The target is a DNA-binding protein from Bacillales, possibly just one domain of it: MHVFEDWNQKLRKTFNETSNEVVLTVTEAGNMLGLSKDQMKVYVDKNNLTKMQIMRSAHRYLLLKSEIDEIVKNK

The starting design is an 81-residue minibinder: SEEEERRKEAKKQIKEILKELGVPESDVDIDMIADNIVEQGMSDKVAALWLLLGLVENGLLGKSNTSKIKSILRKFGIKID

Backbone model:
Amino acid sequence: MHVFEDWNQKLRKTFNETSNEVVLTVTEAGNMLGLSKDQMKVYVDKNNLTKMQIMRSAHRYLLLKSEIDEIVKNK
Amino acid sequence: SEEEERRKEAKKQIKEILKELGVPESDVDIDMIADNIVEQGMSDKVAALWLLLGLVENGLLGKSNTSKIKSILRKFGIKID
Repeated sequence: MHVFEDWNQKLRKTFNETSNEVVLTVTEAGNMLGLSKDQMKVYVDKNNLTKMQIMRSAHRYLLLKSEIDEIVKNK
Repeated sequence: SEEEERRKEAKKQIKEILKELGVPESDVDIDMIADNIVEQGMSDKVAALWLLLGLVENGLLGKSNTSKIKSILRKFGIKID
């Protein structure tokens, strides 16, 4: 099966290339910080990290690798 | 302020893209999206990609919308496979 037929993956790749920013899932960001998905969601809210989302009811948002990298650098 | 003017322009752009895609404005939080665009300093190309990515992530666009997605990408000069 060709991964390139998935608009989610295509748009994410293109966004990263065009913006010079890398977006991460909550799970990916959590892995960088040693946190579970649930722990990462709590961390995001407590630390007011940027949530890249399009609707209030959305359960899915993306995070900025640049913000996570800064946390790793300073911890 | 300049920031408020940028938010107004971002909201206008978001509404135009949603209309072209056939996505009702009620399906998204336009104020939240515009805030993100301004706070992150997104160019028009990046903002369009962000909106499309968010719509696909949340199931508001998919394979049936391929021609409309490509039309938006073409309008902004964005190349994709």

The site has two parts. A helical face of the target presents Trp7, Leu11, Thr14, Phe15 and Thr18, mainly to the binder's helices 3 and 4. A target loop presents Met52, Gln53, Ile54, Met55 and Arg56, mainly to helices 2 and 3.

Every structure here is computed, and every outcome is a predicted shift in binding, with no measurement behind it. Each design makes two swaps in the incumbent, the best binder so far, and is compared with it.

## Design 1

What does G62L + K70F, adding hydrophobic side chains to a loop and helix 4, do?

Result: The pair is predicted to be tolerated, and the starting design stays. Binder Phe70 rests against target Trp7 as lysine did, so the ring finds no new partner. Binder position 62 remains peripheral, grazing target Phe4 instead of Trp7.

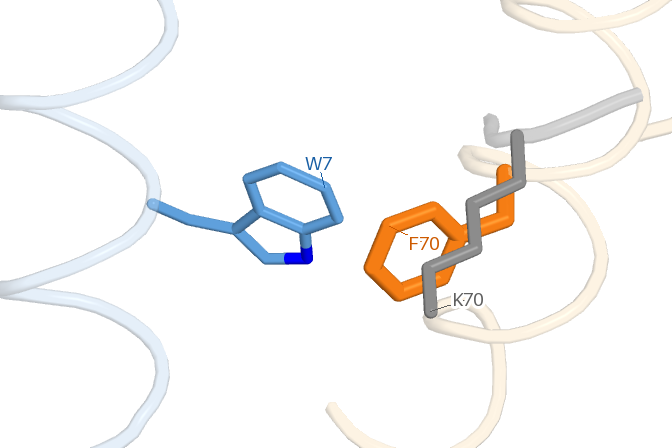
K70F beside target Trp7, with the old side chain gray, the new one orange and target residues blue. Here and below, any dashes link polar atoms that lie close in one sampled model; the discussion ignores those that don't recur across predictions.

## Design 2

How does D27K + E57Q, removing two negative charges and adding a positive one, fare?

Result: The modelled interface improves, making this the incumbent. In helix 3, binder Gln57 keeps glutamate's hydrogen bond to target Asn8 and now packs against target Leu62, a nonpolar neighbor that may prefer an uncharged amide. Binder Lys27, in a loop, only brushes target Ile54 and Met55. Either swap could be responsible.

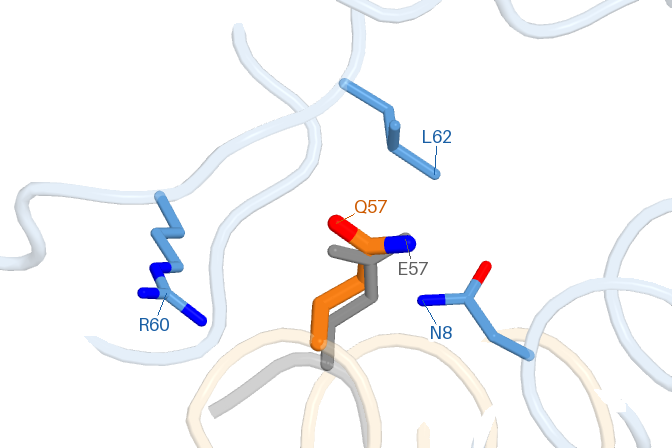
E57Q with target Asn8, Arg60 and Leu62.

## Design 3

What follows from W50F + K70R, in helices 3 and 4?

Result: Predicted binding is about the same, and neither swap is kept. Binder Phe50 covers target Phe15, Met52 and Gln53 as tryptophan did, and adds Ile54. Binder Arg70 stays on target Trp7 and forms a salt bridge with Glu5, but lies near the positive Lys10, which may offset that attraction.

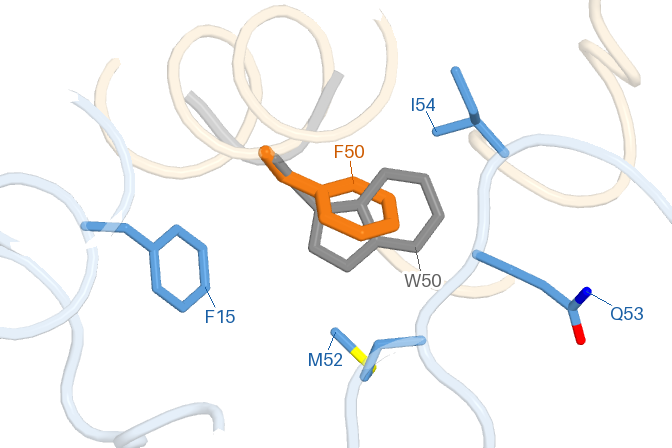
W50F with target Phe15, Met52, Gln53 and Ile54.

## Design 4

What happens with M32S + L49Y, shrinking a side chain in helix 2 and enlarging one in helix 3?

Result: The calculation strongly disfavors the pair, which is dropped. Binder Met32 lay along the target loop from Gln53 to Arg56, whereas the short serine makes no steady contact. Binder Tyr49 keeps leucine's contact with target Phe15 but trades Thr14 and Thr18 for Leu11, Arg12 and Val23. Binder Val46 also loses target Thr18 and Ser19, suggesting that the ring displaces helix 3.

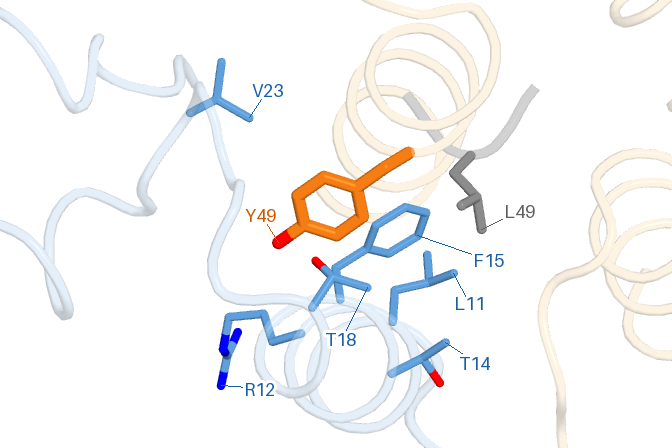
L49Y with target Leu11, Arg12, Thr14, Phe15, Thr18 and Val23.

## Design 5

Where does N36L + T66D, in helices 2 and 4, leave the binder?

Result: These swaps are predicted to boost binding, and both enter the incumbent. Binder Asn36 had no steady partner in the previous incumbent, while leucine packs against target Met52, a natural hydrophobic match. Binder Asp66 preserves threonine's hydrogen bond and packing with target Trp7, and its carboxylate is a good acceptor for an indole NH. Their separate contributions are unknown.

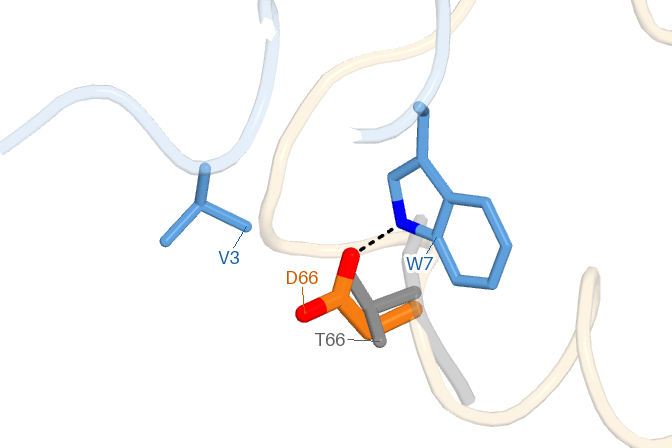
T66D with target Val3 and Trp7.

## Design 6

What comes of M32S + K79Y, in helix 2 and the binder's tail?

Result: The modelled interface deteriorates, so the incumbent stands. Serine again gives up methionine's contacts with target Gln53 through Arg56. Binder Lys79 only skimmed target Thr14, and tyrosine finds no steady partner. With Ser32 in two weaker designs, lost coverage of the loop is the likelier cause.

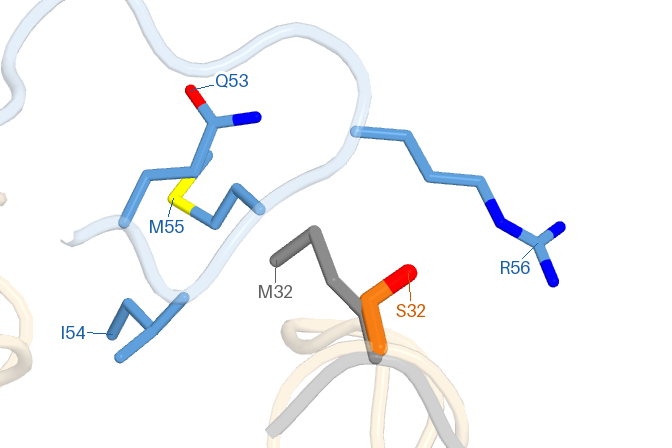
M32S with target Gln53, Ile54, Met55 and Arg56.

## Design 7

How does the interface respond to M32L + W50F, two exchanges between hydrophobic residues?

Result: The combination is predicted to be advantageous and becomes the incumbent. Binder Leu32 retains target Gln53, Met55 and Arg56, while Phe50 retains target Phe15, Met52 and Gln53. Both release target Ile54, and binder Gln40 gains target Met52. Compact side chains may fit more comfortably, but the contacts offer no clear explanation. W50F was neutral alongside K70R, which hints at a role for Leu32 without isolating it.

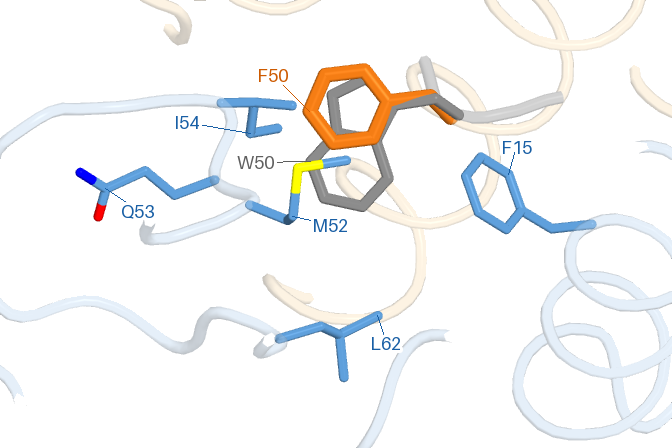
W50F with target Phe15, Met52, Gln53, Ile54 and Leu62.

## Design 8

What is the effect of K70E + D81N, reversing a charge in helix 4 and neutralizing the last side chain?

Result: The calculation sees little difference, and the incumbent remains. Binder Glu70 loses lysine's salt bridge with target Glu5 but still packs on Trp7. Binder Asn81 loses aspartate's backbone hydrogen bond to target Lys10. Neither polar link appears essential.

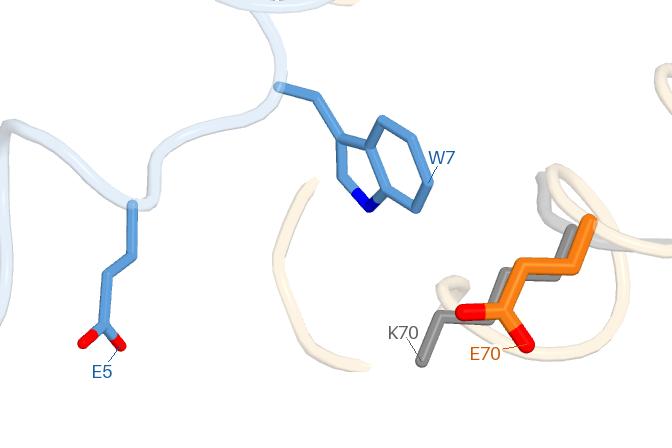
K70E with target Glu5 and Trp7.

## Design 9

How does L49Y + I69L, in helices 3 and 4, compare?

Result: This design is predicted to be severely damaging and is discarded. Binder Tyr49 touches target Thr14, Phe15 and Thr18 just as leucine did, and Leu69 stays on target Trp7. The binder's tail loses some contact with target Lys10 and Leu11, but similar losses were tolerated in design 8. The contacts thus explain little, although tyrosine's presence in two large setbacks suggests it fits poorly at 49.

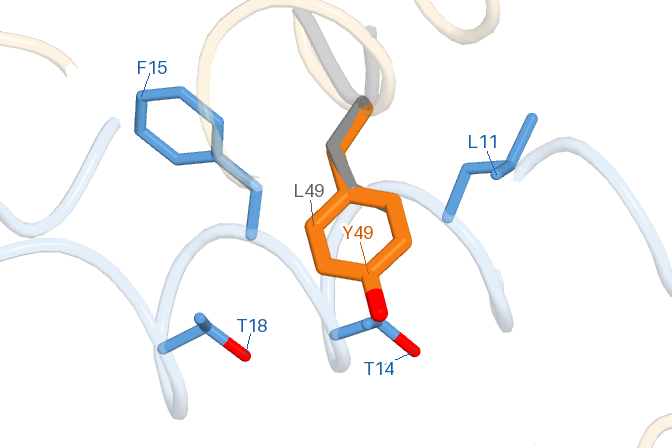
L49Y with target Leu11, Thr14, Phe15 and Thr18.

## Design 10

What does I33V + D81N, trimming a helix 2 side chain and changing the terminal one, bring?

Result: The modelled interface holds level, and neither swap is adopted. Binder Val33, one carbon smaller than isoleucine, still packs against target Ile54, so a small branched hydrophobe seems sufficient. Binder Asn81 again gives up the hydrogen bond to target Lys10.

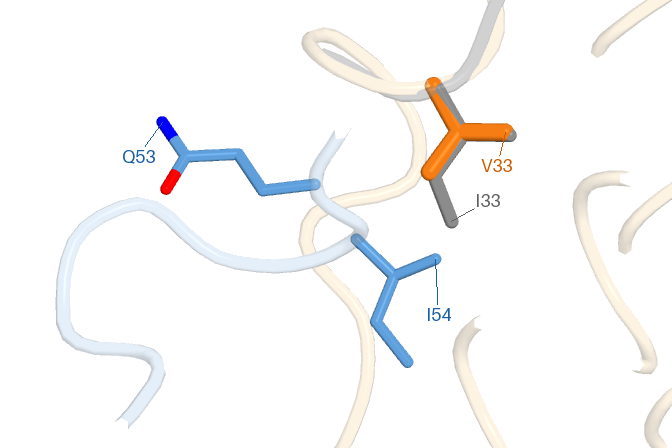
I33V with target Gln53 and Ile54.

## Design 11

What about K70E + S71A, at neighboring positions in helix 4?

Result: Both are predicted to be tolerated, leaving the incumbent in place. Binder position 71 has no steady target contact as serine or alanine. Binder Glu70 again keeps target Trp7 while losing the bridge to Glu5, perhaps because an exposed salt bridge gains little over contact with water.

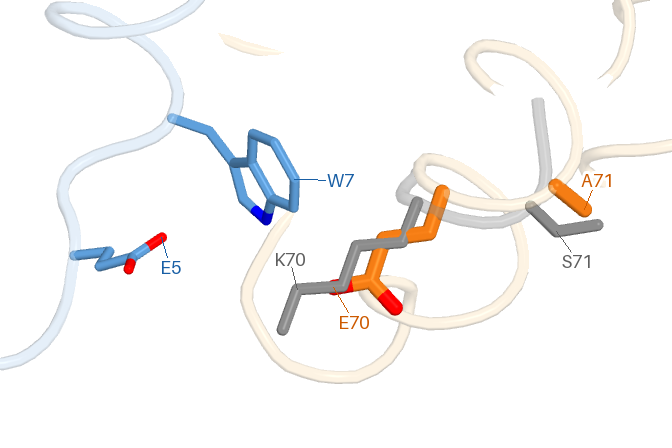
K70E and S71A, with target Glu5 and Trp7.

## Design 12

How does helix 3 take G54L + V56S?

Result: The calculation has no real preference, so the incumbent continues. Binder Leu54 packs against target Gln53 and Ile54, where glycine hardly reached Ile54. Binder Ser56 loses valine's packing on target Trp7 but stays against Asn8 and hydrogen-bonds to its backbone. Meanwhile, binder Gln40, Phe50 and Asn58 each lose a contact with the target loop, so gains and losses may cancel.

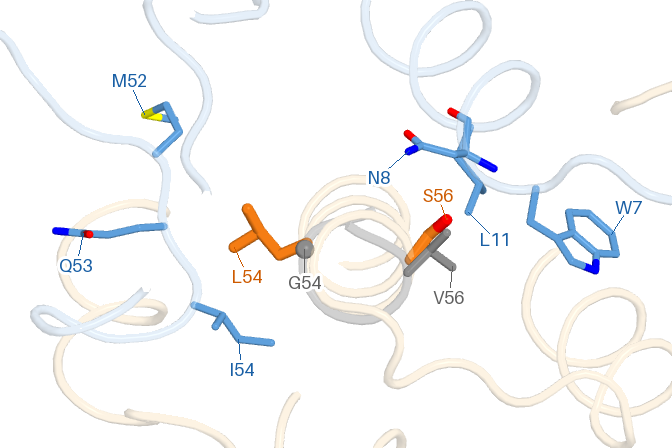
V56S and G54L with target Trp7, Asn8, Leu11, Met52, Gln53 and Ile54.

## Design 13

What happens when L49Q + L52T makes two helix 3 leucines polar?

Result: The swaps are predicted to diminish binding and are left behind. Binder Gln49 keeps leucine's partners and adds hydrogen bonds to target Thr18 and the backbone of Thr14. Binder Thr52 still meets target Leu11, while binder Ile80 loses target Lys10 and Leu11. Burying polar groups means stripping away their water, a cost the new bonds may not repay. Either swap could bear the blame.

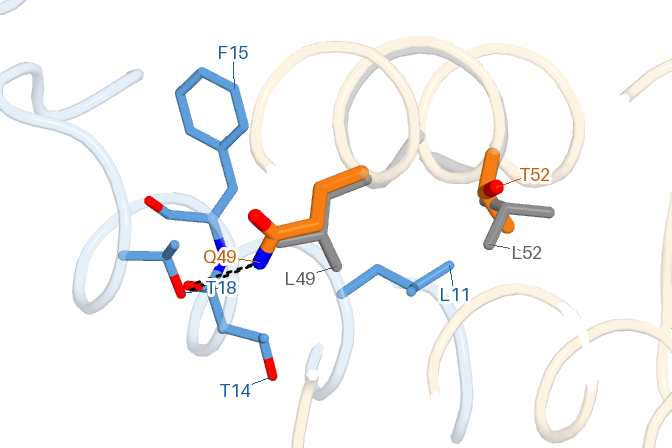
L49Q and L52T with target Leu11, Thr14, Phe15 and Thr18.

## Design 14

Where does L49I + G62D, a leucine isomer plus an acidic loop residue, lead?

Result: Predicted binding is essentially unchanged, and the incumbent holds. Binder Ile49 keeps target Thr14, Phe15 and Thr18 and adds Leu11. Set beside the tyrosine and glutamine designs, this suggests that the spot suits a medium-sized aliphatic side chain. Binder Asp62 merely grazes target Phe4.

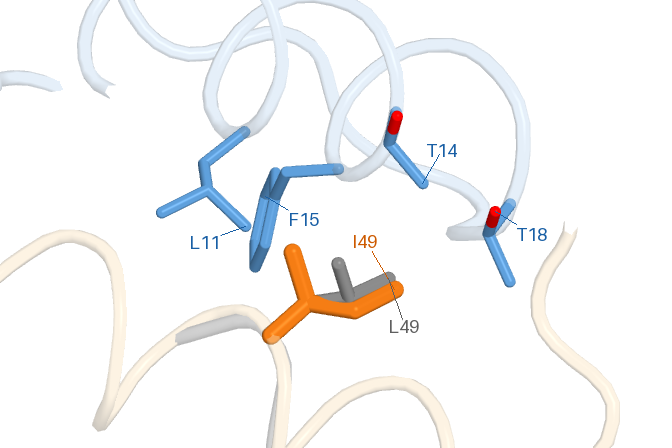
L49I with target Leu11, Thr14, Phe15 and Thr18.

## Design 15

What do the polar swaps G41N + V56S, in a loop and helix 3, produce?

Result: The pair is neutral in the calculation and is not retained. Binder position 41 makes no steady target contact before or after. Binder Ser56 exchanges valine's packing on target Trp7 and Asn8 for a hydrogen bond to the Asn8 backbone, apparently an even trade.

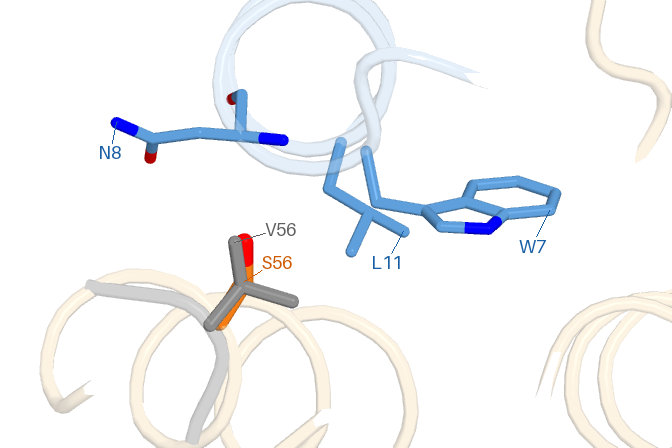
V56S with target Trp7, Asn8 and Leu11.

## Design 16

How does I33R + K79R, placing arginines in helix 2 and the tail, turn out?

Result: The modelled interface deteriorates sharply, and the incumbent is unchanged. Binder Arg33 still contacts target Ile54 and adds a hydrogen bond to the Gln53 backbone, but binder Phe50 loses that same Gln53. Binder Arg79 skims target Thr14 as lysine did. The more drastic I33R is the likelier cause, since it puts a long, charged side chain where isoleucine and valine made a hydrophobic contact.

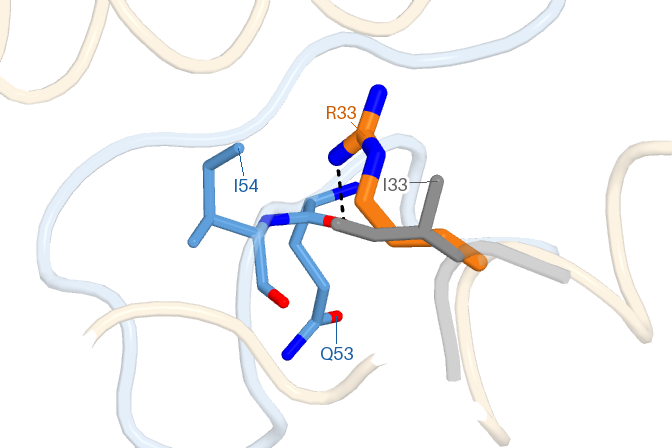
I33R with target Gln53 and Ile54.

## Design 17

What happens when V56S + K70E brings two earlier swaps together?

Result: Together they are predicted to be tolerated, without displacing the incumbent. Binder Ser56 leaves target Trp7 and bonds to the Asn8 backbone, while Glu70 keeps Trp7 without the bridge to Glu5. Binder Asp66 also loses its packing on target Trp7, suggesting that this tryptophan has partners to spare.

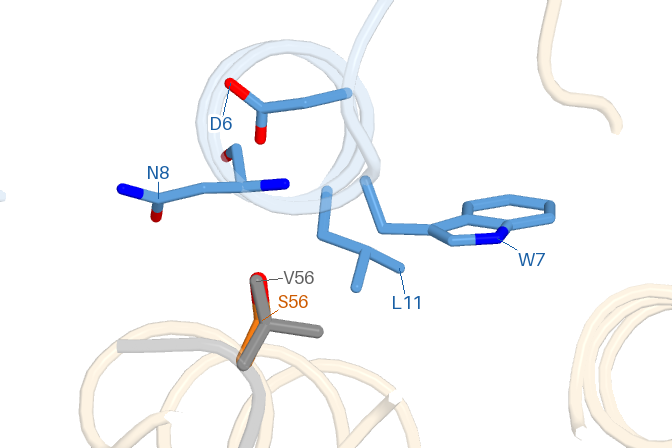
V56S with target Asp6, Trp7, Asn8 and Leu11.

## What this target wants

The best binder is design 7, carrying D27K + M32L + N36L + W50F + E57Q + T66D. Its modelled interface is confident, and the calculation favors it by a wide margin over the start.

Its sequence is: SEEEERRKEAKKQIKEILKELGVPESKVDIDLIADLIVEQGMSDKVAALFLLLGLVQNGLLGKSNDSKIKSILRKFGIKID

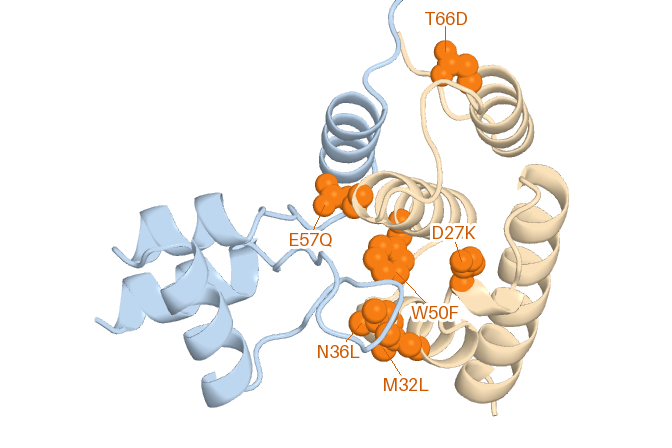
The final complex, with the target pale blue, the binder pale orange and side chains that differ from the start as orange spheres.

On the target's helical face, the predictions favor leucine or isoleucine at binder position 49, against Thr14, Phe15 and Thr18, with hydrophobic Val46, Leu52 and Leu53 alongside. Target Trp7 is surrounded by binder Ile69, Leu73 and Ile80, with a hydrogen-bond acceptor at 66.

Along the target loop, they favor leucine at binder positions 32 and 36, isoleucine or valine at 33, phenylalanine at 50 and uncharged glutamine at nearby 57. Binder Asp29 holds the backbone of target Ile54 and the charge of Arg56. Support for Asp29, Val46, Leu53, Leu73 and Ile80 rests on contacts alone, since they were never varied.

Binder positions 41, 56, 62, 70, 71 and 81 appear permissive. Although swaps were only tested in pairs, the predictions argue against tyrosine at 49, serine at 32, arginine at 33, and polar residues at 49 and 52 together. They favor well-fitted nonpolar packing in these central positions, even over an extra hydrogen bond.